# A nanobody against a cupin domain from Microbispora rosea

The surface covered by this nanobody was mostly β-strand, with a short loop at one side. It belonged to a cupin domain-containing protein from Microbispora rosea and offered exposed aromatic rings, backbone edges and a mix of polar and charged side chains. All structures and binding effects described here came from computation rather than measurement.

Target sequence: MALDVAACADIIHAVGVWQHGPGVSTDTEADEVFVVLRGSATIEVENGPVLDVGPGDVVLMPGGARTVWTVHETLRKVYAVRP

Starting nanobody: QVQLVESGGGLVQAGGSLRLSCAASGFTGPIFTMAWYRQAPGKEREWVAAIDVILGSTKYADSVKGRFTISRDNAKNTVYLQMNSLKPEDTAVYYCYVDSLDEYWGQGTQVTVSA

The predicted pose of the binder on its target:
Amino acid sequence: MALDVAACADIIHAVGVWQHGPGVSTDTEADEVFVVLRGSATIEVENGPVLDVGPGDVVLMPGGARTVWTVHETLRKVYAVRP
Amino acid sequence: QVQLVESGGGLVQAGGSLRLSCAASGFTGPIFTMAWYRQAPGKEREWVAAIDVILGSTKYADSVKGRFTISRDNAKNTVYLQMNSLKPEDTAVYYCYVDSLDEYWGQGTQVTVSA
């Protein structure tokens, strides 16, 4: 199996870095994978698990998931979002 | 050199509105996140709202959701905070924040909401 540049664009919509200071926010998530670079948070997934995340953690987030993020220490993540 | 220039703070009565601006210039690397923080006297600095520059998506602290709107002018690298239905508890120094290859803070603009 071989991937070309056009096929990669169909698999990954965007790659980026996100930073969220301490606080509580709610969101509807994109279909994404992210790696926590620093900080810590508790992520409550509606009808799903409660996740405690910190540096080095890899999280797979299904698109459309409704979440509550409680950020304890400024969280920095690198992410890849699928269409 | 990097500059963050904030404006739009002031004194307003409860229920009123203010629009904060932060013009960002001098960045040589990618900008990832633009955000607003605030700090009331005697309190820790609090994250208020942020915009993901790559995705264009926004997030808000629960305490301001529905009342505040963060937006960005991509052409000018300017981020805004529209603050509506202001309450005395919104009184704080508001700081512009940019996450790039490093973290950058504005000098702050005072917002005072009188009862």

Numbering runs sequentially along each chain, without an antibody scheme. Each variant was compared with the parent sequence, the best design up to that point.

## CDR2 beside Gly16 and Tyr79

The I54P substitution was predicted to reduce affinity sharply. The binder's Ile54, in CDR2, had packed on the target's Gly16, but with proline no reliable pose emerged. Proline restricts the backbone and lacks an amide hydrogen, so it may have distorted the loop.

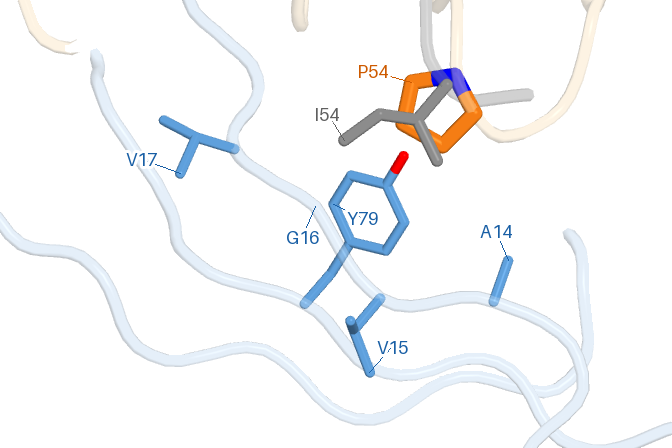
I54P near the target's Gly16 and Tyr79, with the old side chain gray, the new one orange and target residues blue. Each close-up shows one of several predicted models, with close polar atoms joined by dashes; the text follows the consensus of the predictions, so the two can differ.

With L55V, the binder was expected to bind much less readily. Leu55 of CDR2 had rested on the target's Tyr79, whereas the valine variant could not be placed with confidence. Valine is shorter and branches next to the backbone, and perhaps could not reach the ring.

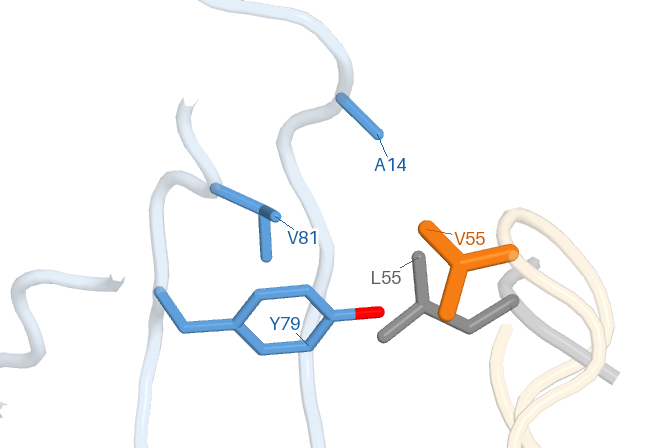
L55V beside the target's Ala14, Tyr79 and Val81.

## CDR3 and CDR1 around Gln19

E103M likely disfavored complex formation. Glu103 in CDR3 had formed a hydrogen bond with the target's Gln19 and a salt bridge with its Arg38, while methionine only grazed them. The binder's Thr33 and Asp99 also lost contacts with Gln19, although its Tyr37 gained a hydrogen bond to the target's Gly21 backbone. This polar patch seemed to suit a carboxylate better.

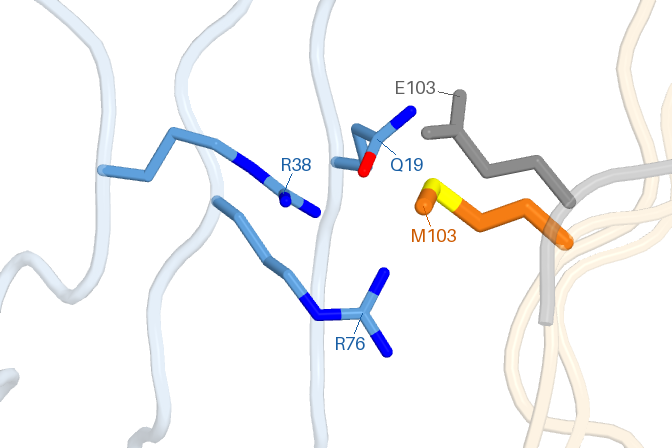
E103M with the target's Gln19, Arg38 and Arg76.

The D99L substitution enhanced predicted affinity and entered the parent sequence. Asp99 of CDR3 had packed on the target's Gln19 and paired with its Arg76. Leucine packed against Arg76 instead, and the binder's Glu103 took over the salt bridge. The binder's Thr33 gained a hydrogen bond to the target's Val17 backbone, while its Lys65 lost one to Thr26. Arginine has a hydrocarbon stem as well as a charged tip, and this arrangement plausibly served both.

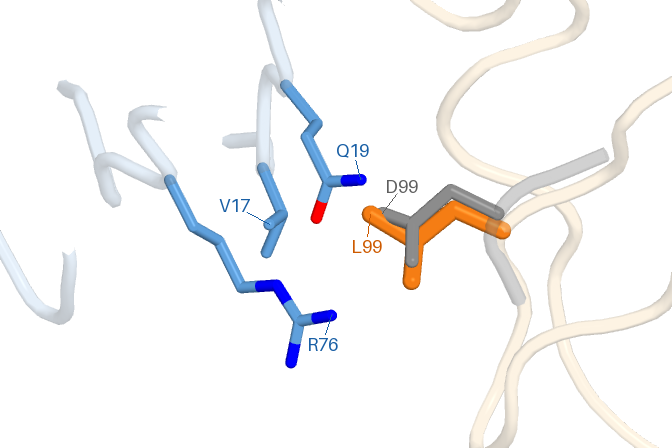
D99L among the target's Val17, Gln19 and Arg76.

Carrying F32Y/Y97N, the binder was modelled to bind more readily, and both swaps were kept. Tyr32 in CDR1 lay on the target's Val17 as phenylalanine had. In CDR3, Asn97 gave up the tyrosine's packing and hydrogen bond with the target's Gln19, which the binder's Leu99 and Glu103 now supplied, and its Lys65 regained the Thr26 backbone bond. The smaller residue may have made room, but neither swap was tested alone.

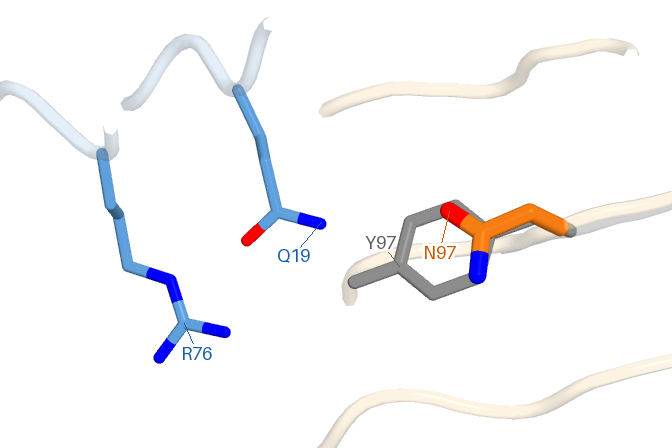
Y97N beside the target's Gln19 and Arg76.

## The strand face around Val17, Trp18 and Tyr79

Y32L/L55I/L99G likely disfavored complex formation strongly. The replaced side chains had covered the target's Val17, Tyr79, and Gln19 with Arg76, respectively, and the variant found no dependable pose. Glycine removed a packing side chain outright and isoleucine branches like valine, but the loss could not be assigned to one swap.

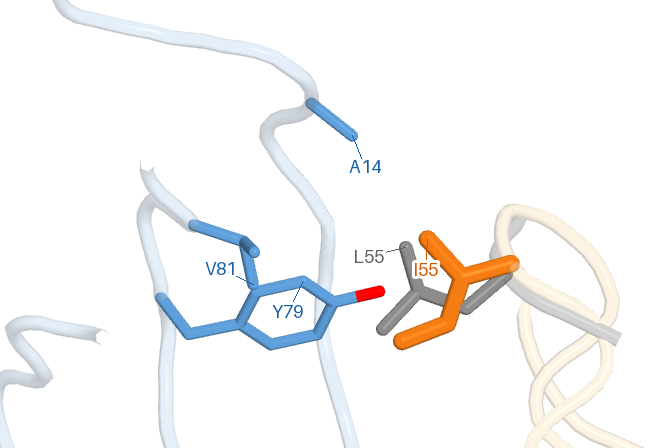
L55I near the target's Ala14, Tyr79 and Val81, with the variant laid onto the earlier design's pose.

The D52F substitution greatly reduced predicted affinity. Asp52 of CDR2 had lain against the target's Trp18 and Tyr79 and hydrogen-bonded to the latter. With phenylalanine, the docking became uncertain. A ring might seem a natural partner for aromatic neighbors, but this one could not replace the hydrogen bond and was probably too bulky.

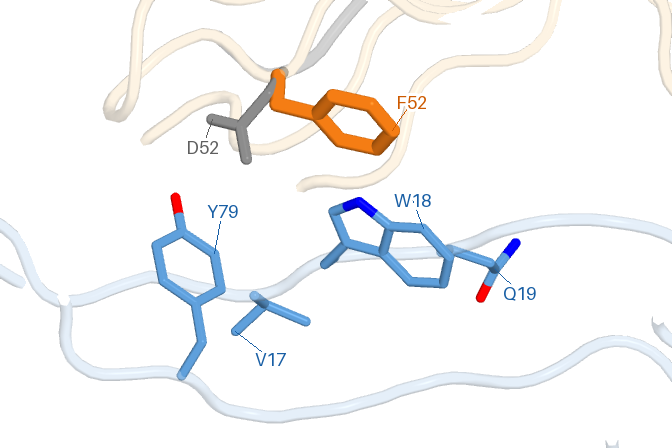
D52F with the target's Val17, Trp18, Gln19 and Tyr79.

With Y32W/D52K/L99Y, the binder was expected to bind far less readily, despite several new contacts. Trp32 extended from the target's Val17 to Gly16, and Tyr99 kept Arg76 but traded Gln19 for Val17. Lys52 still packed on the target's Trp18 and Tyr79 and formed a salt bridge with its Glu32, yet lost the Tyr79 hydrogen bond and approached the like charge of its Lys77. Those costs may have dominated, though the larger rings could also have contributed.

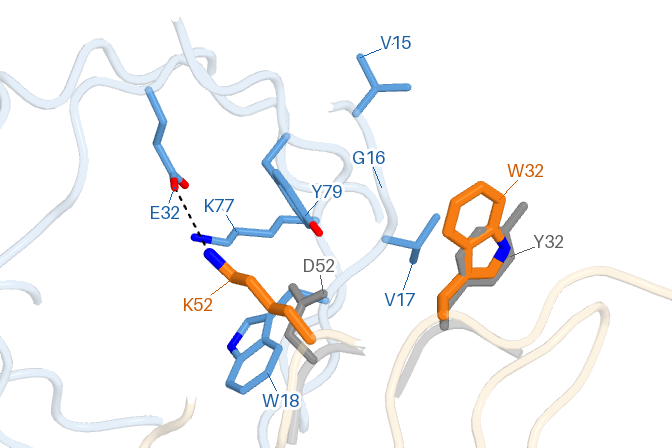
D52K and Y32W with the target's Val17, Trp18, Glu32, Lys77 and Tyr79.

K59N/E103Y likely weakened the complex considerably. Lys59 of CDR2 had packed on the target's Trp18 and Asp27, which the shorter asparagine scarcely reached. Tyr103 kept the hydrogen bond to the target's Gln19 and added packing there, but the binder's Leu99 shifted from Gln19 and Arg76 to Val17. Lost packing at either site could explain the result.

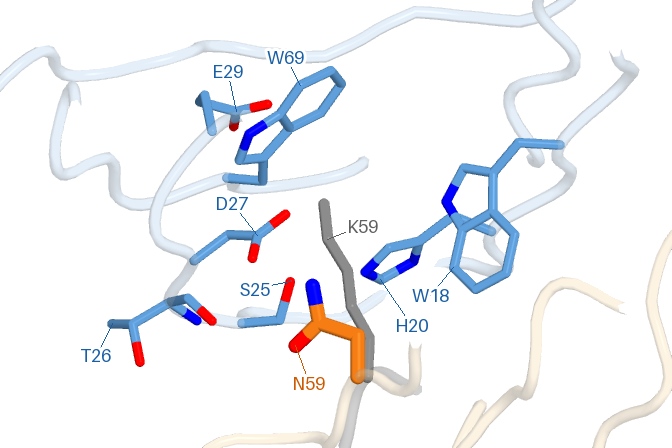
K59N near the target's Trp18, Ser25, Thr26 and Asp27.

The L55Y substitution was roughly neutral for predicted affinity, so the parent kept leucine. Tyrosine retained the contact with the target's Tyr79 and spread onto His13, Ala30 and Val81, while the binder's Ile54 packed on Gly16. There was evidently room for a ring, but the contacts did not explain why it brought no gain.

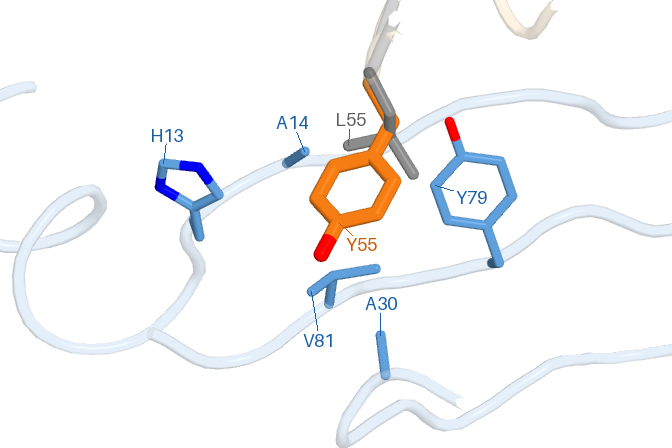
L55Y among the target's His13, Ala14, Ala30, Tyr79 and Val81.

Given I51V/K59L/E103D, the binder was predicted to bind more readily, and this variant became the parent sequence. Position 51 in CDR2 only brushed the target's Trp18 before and after, and Asp103 preserved the hydrogen bond to its Gln19. Leu59 kept the packing on Trp18 and Asp27 and added Ser25. The framework's Asp62 also settled on Ser25, while its Lys65 lost a hydrogen bond to the target's Thr26. Leucine against the tryptophan ring was a plausible source of the gain, though it was never isolated.

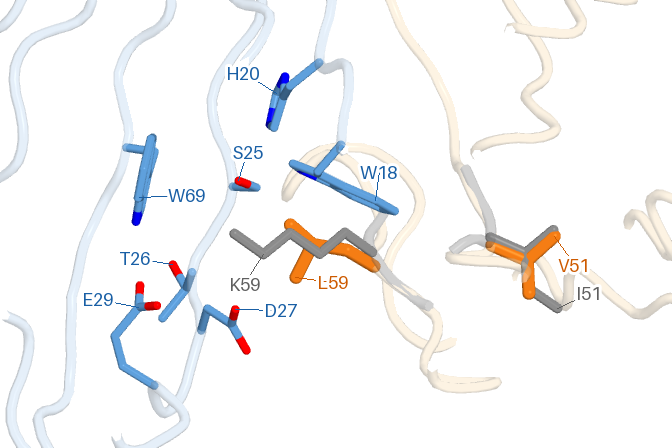
K59L and I51V with the target's Trp18, His20, Ser25 and Asp27.

T33S/I54V/L59Q likely disfavored complex formation. In CDR1, Ser33 still touched the target's Trp18 but lacked threonine's hydrogen bonds to the Val17 and Gln19 backbone. Position 54 remained marginal, and Gln59 gained a hydrogen bond to Trp18 while leaving Ser25. The binder's Asp52 and Leu99 also lost packing on Tyr79 and Arg76, respectively. Threonine's methyl group may have oriented its hydroxyl, but the other swaps clouded that reading.

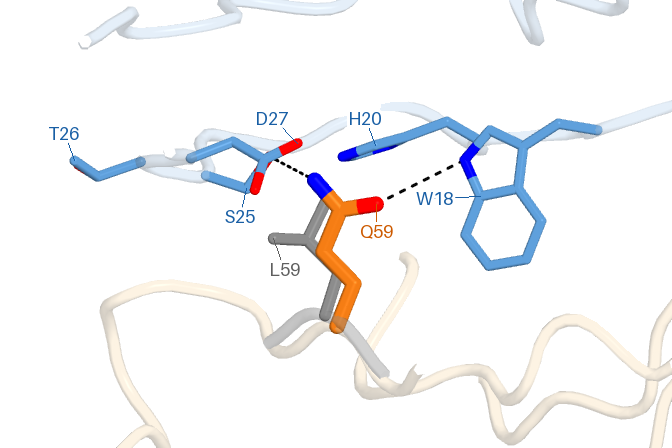
L59Q beside the target's Trp18, Ser25 and Asp27.

## The CDR loops along the target's strands

The Y32P/D103S substitutions lowered predicted affinity steeply. Tyr32 had covered the target's Val17 and Asp103 had bonded to its Gln19, and without them no convincing pose was found. Proline may have bent CDR1, or serine may have been too short to reach Gln19.

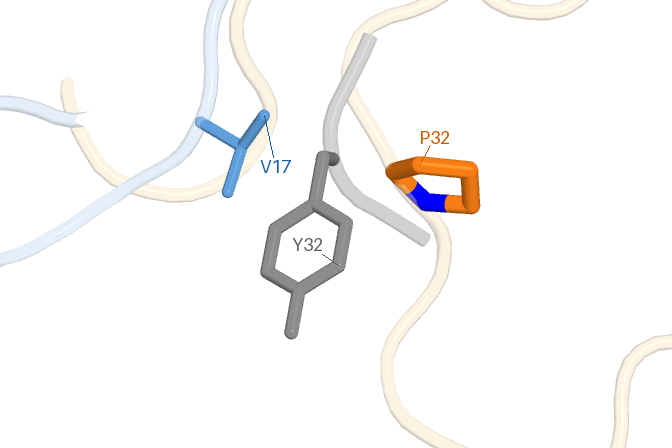
Y32P by the target's Val17, with the variant laid onto the earlier design's pose.

With T33W/L99Q, the binder was expected to bind much less readily. Thr33 had sat against the target's Trp18, bonded to the backbone on either side, and Leu99 had packed on Gln19 and Arg76. The variant had no well-defined placement. Tryptophan probably crowded the strand, and glutamine offered less nonpolar surface than leucine.

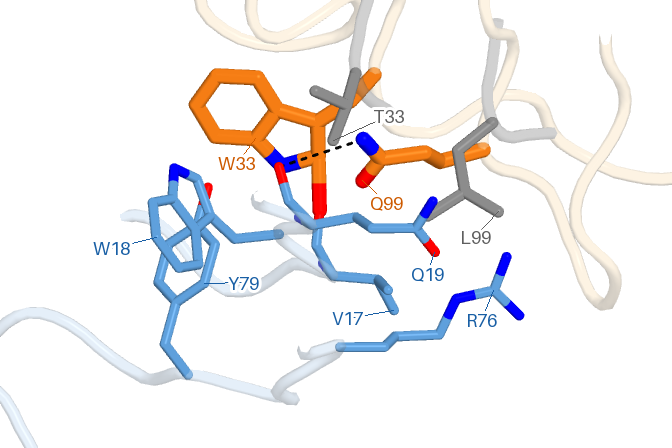
T33W and L99Q with the target's Val17, Trp18, Gln19, Arg76 and Tyr79.

L55P likely disfavored complex formation by a wide margin. Leucine's packing on the target's Tyr79 disappeared, and proline made no lasting contact, although the binder's Ile54 picked up Ala14. Taken with valine and tyrosine, this suggested that position 55 needed enough reach to meet Tyr79.

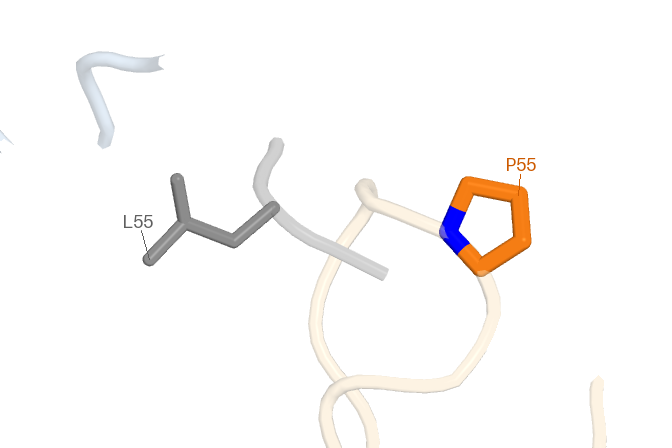
L55P with the old binder laid onto the new pose, where no target residue is close enough to be drawn.

The Y32F/D103L substitutions reduced predicted affinity. Phe32 still packed on the target's Val17, but Leu103 lost the hydrogen bond to its Gln19, and the binder's Leu99 slipped off that residue too. The resemblance to E103M pointed toward position 103, although the missing tyrosine hydroxyl could have mattered.

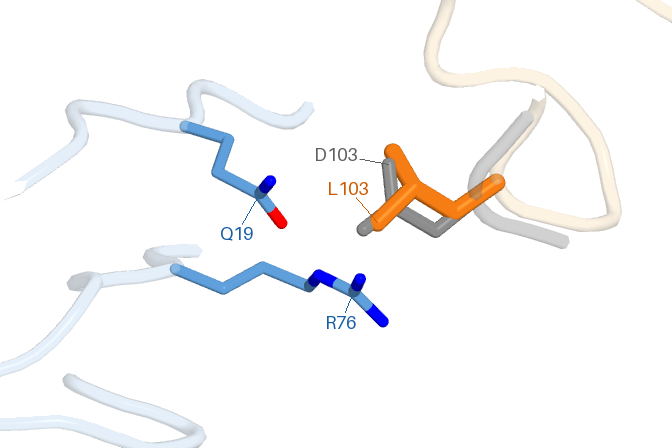
D103L near the target's Gln19 and Arg76.

## What this surface wants from a binder

The best design overall carried F32Y/I51V/K59L/Y97N/D99L/E103D. It was predicted to bind far better than the starting nanobody, with a confidently modelled interface.

Final nanobody: QVQLVESGGGLVQAGGSLRLSCAASGFTGPIYTMAWYRQAPGKEREWVAAVDVILGSTLYADSVKGRFTISRDNAKNTVYLQMNSLKPEDTAVYYCNVLSLDDYWGQGTQVTVSA

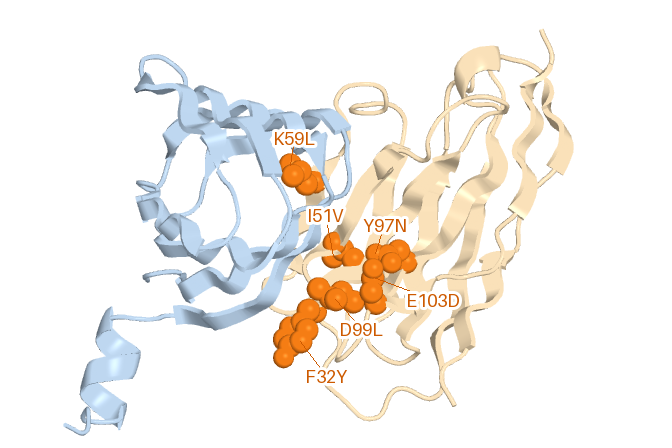
The final complex, with the target pale blue, the binder pale orange and side chains that differ from the start as orange spheres.

Around the target's Trp18 and Tyr79, the predictions favored compact hydrogen-bonding residues, Thr33 and Asp52, flanked by nonpolar packing from Leu59 and from leucine or tyrosine at 55. Along Val17, Gln19 and Arg76, they favored an aromatic ring at binder position 32, leucine at 99 and a carboxylate at 103. Support was clearest for positions 52, 55, 99 and 103, which were each swapped alone. The binder's Tyr37, Trp47, Ala50, Asp62 and Lys65 completed the interface across the target's Trp18 to Thr26, but were never varied.

The predictions argued against proline at 54 or 55, valine at 55, a large side chain at 52 and a purely nonpolar one at 103. Less certainly, they disfavored proline at 32, bulk at 33 and short polar residues at 59. Extra contacts alone did not raise predicted affinity, and the favored designs kept close packing together with the hydrogen bonds to the target's Gln19 and Tyr79.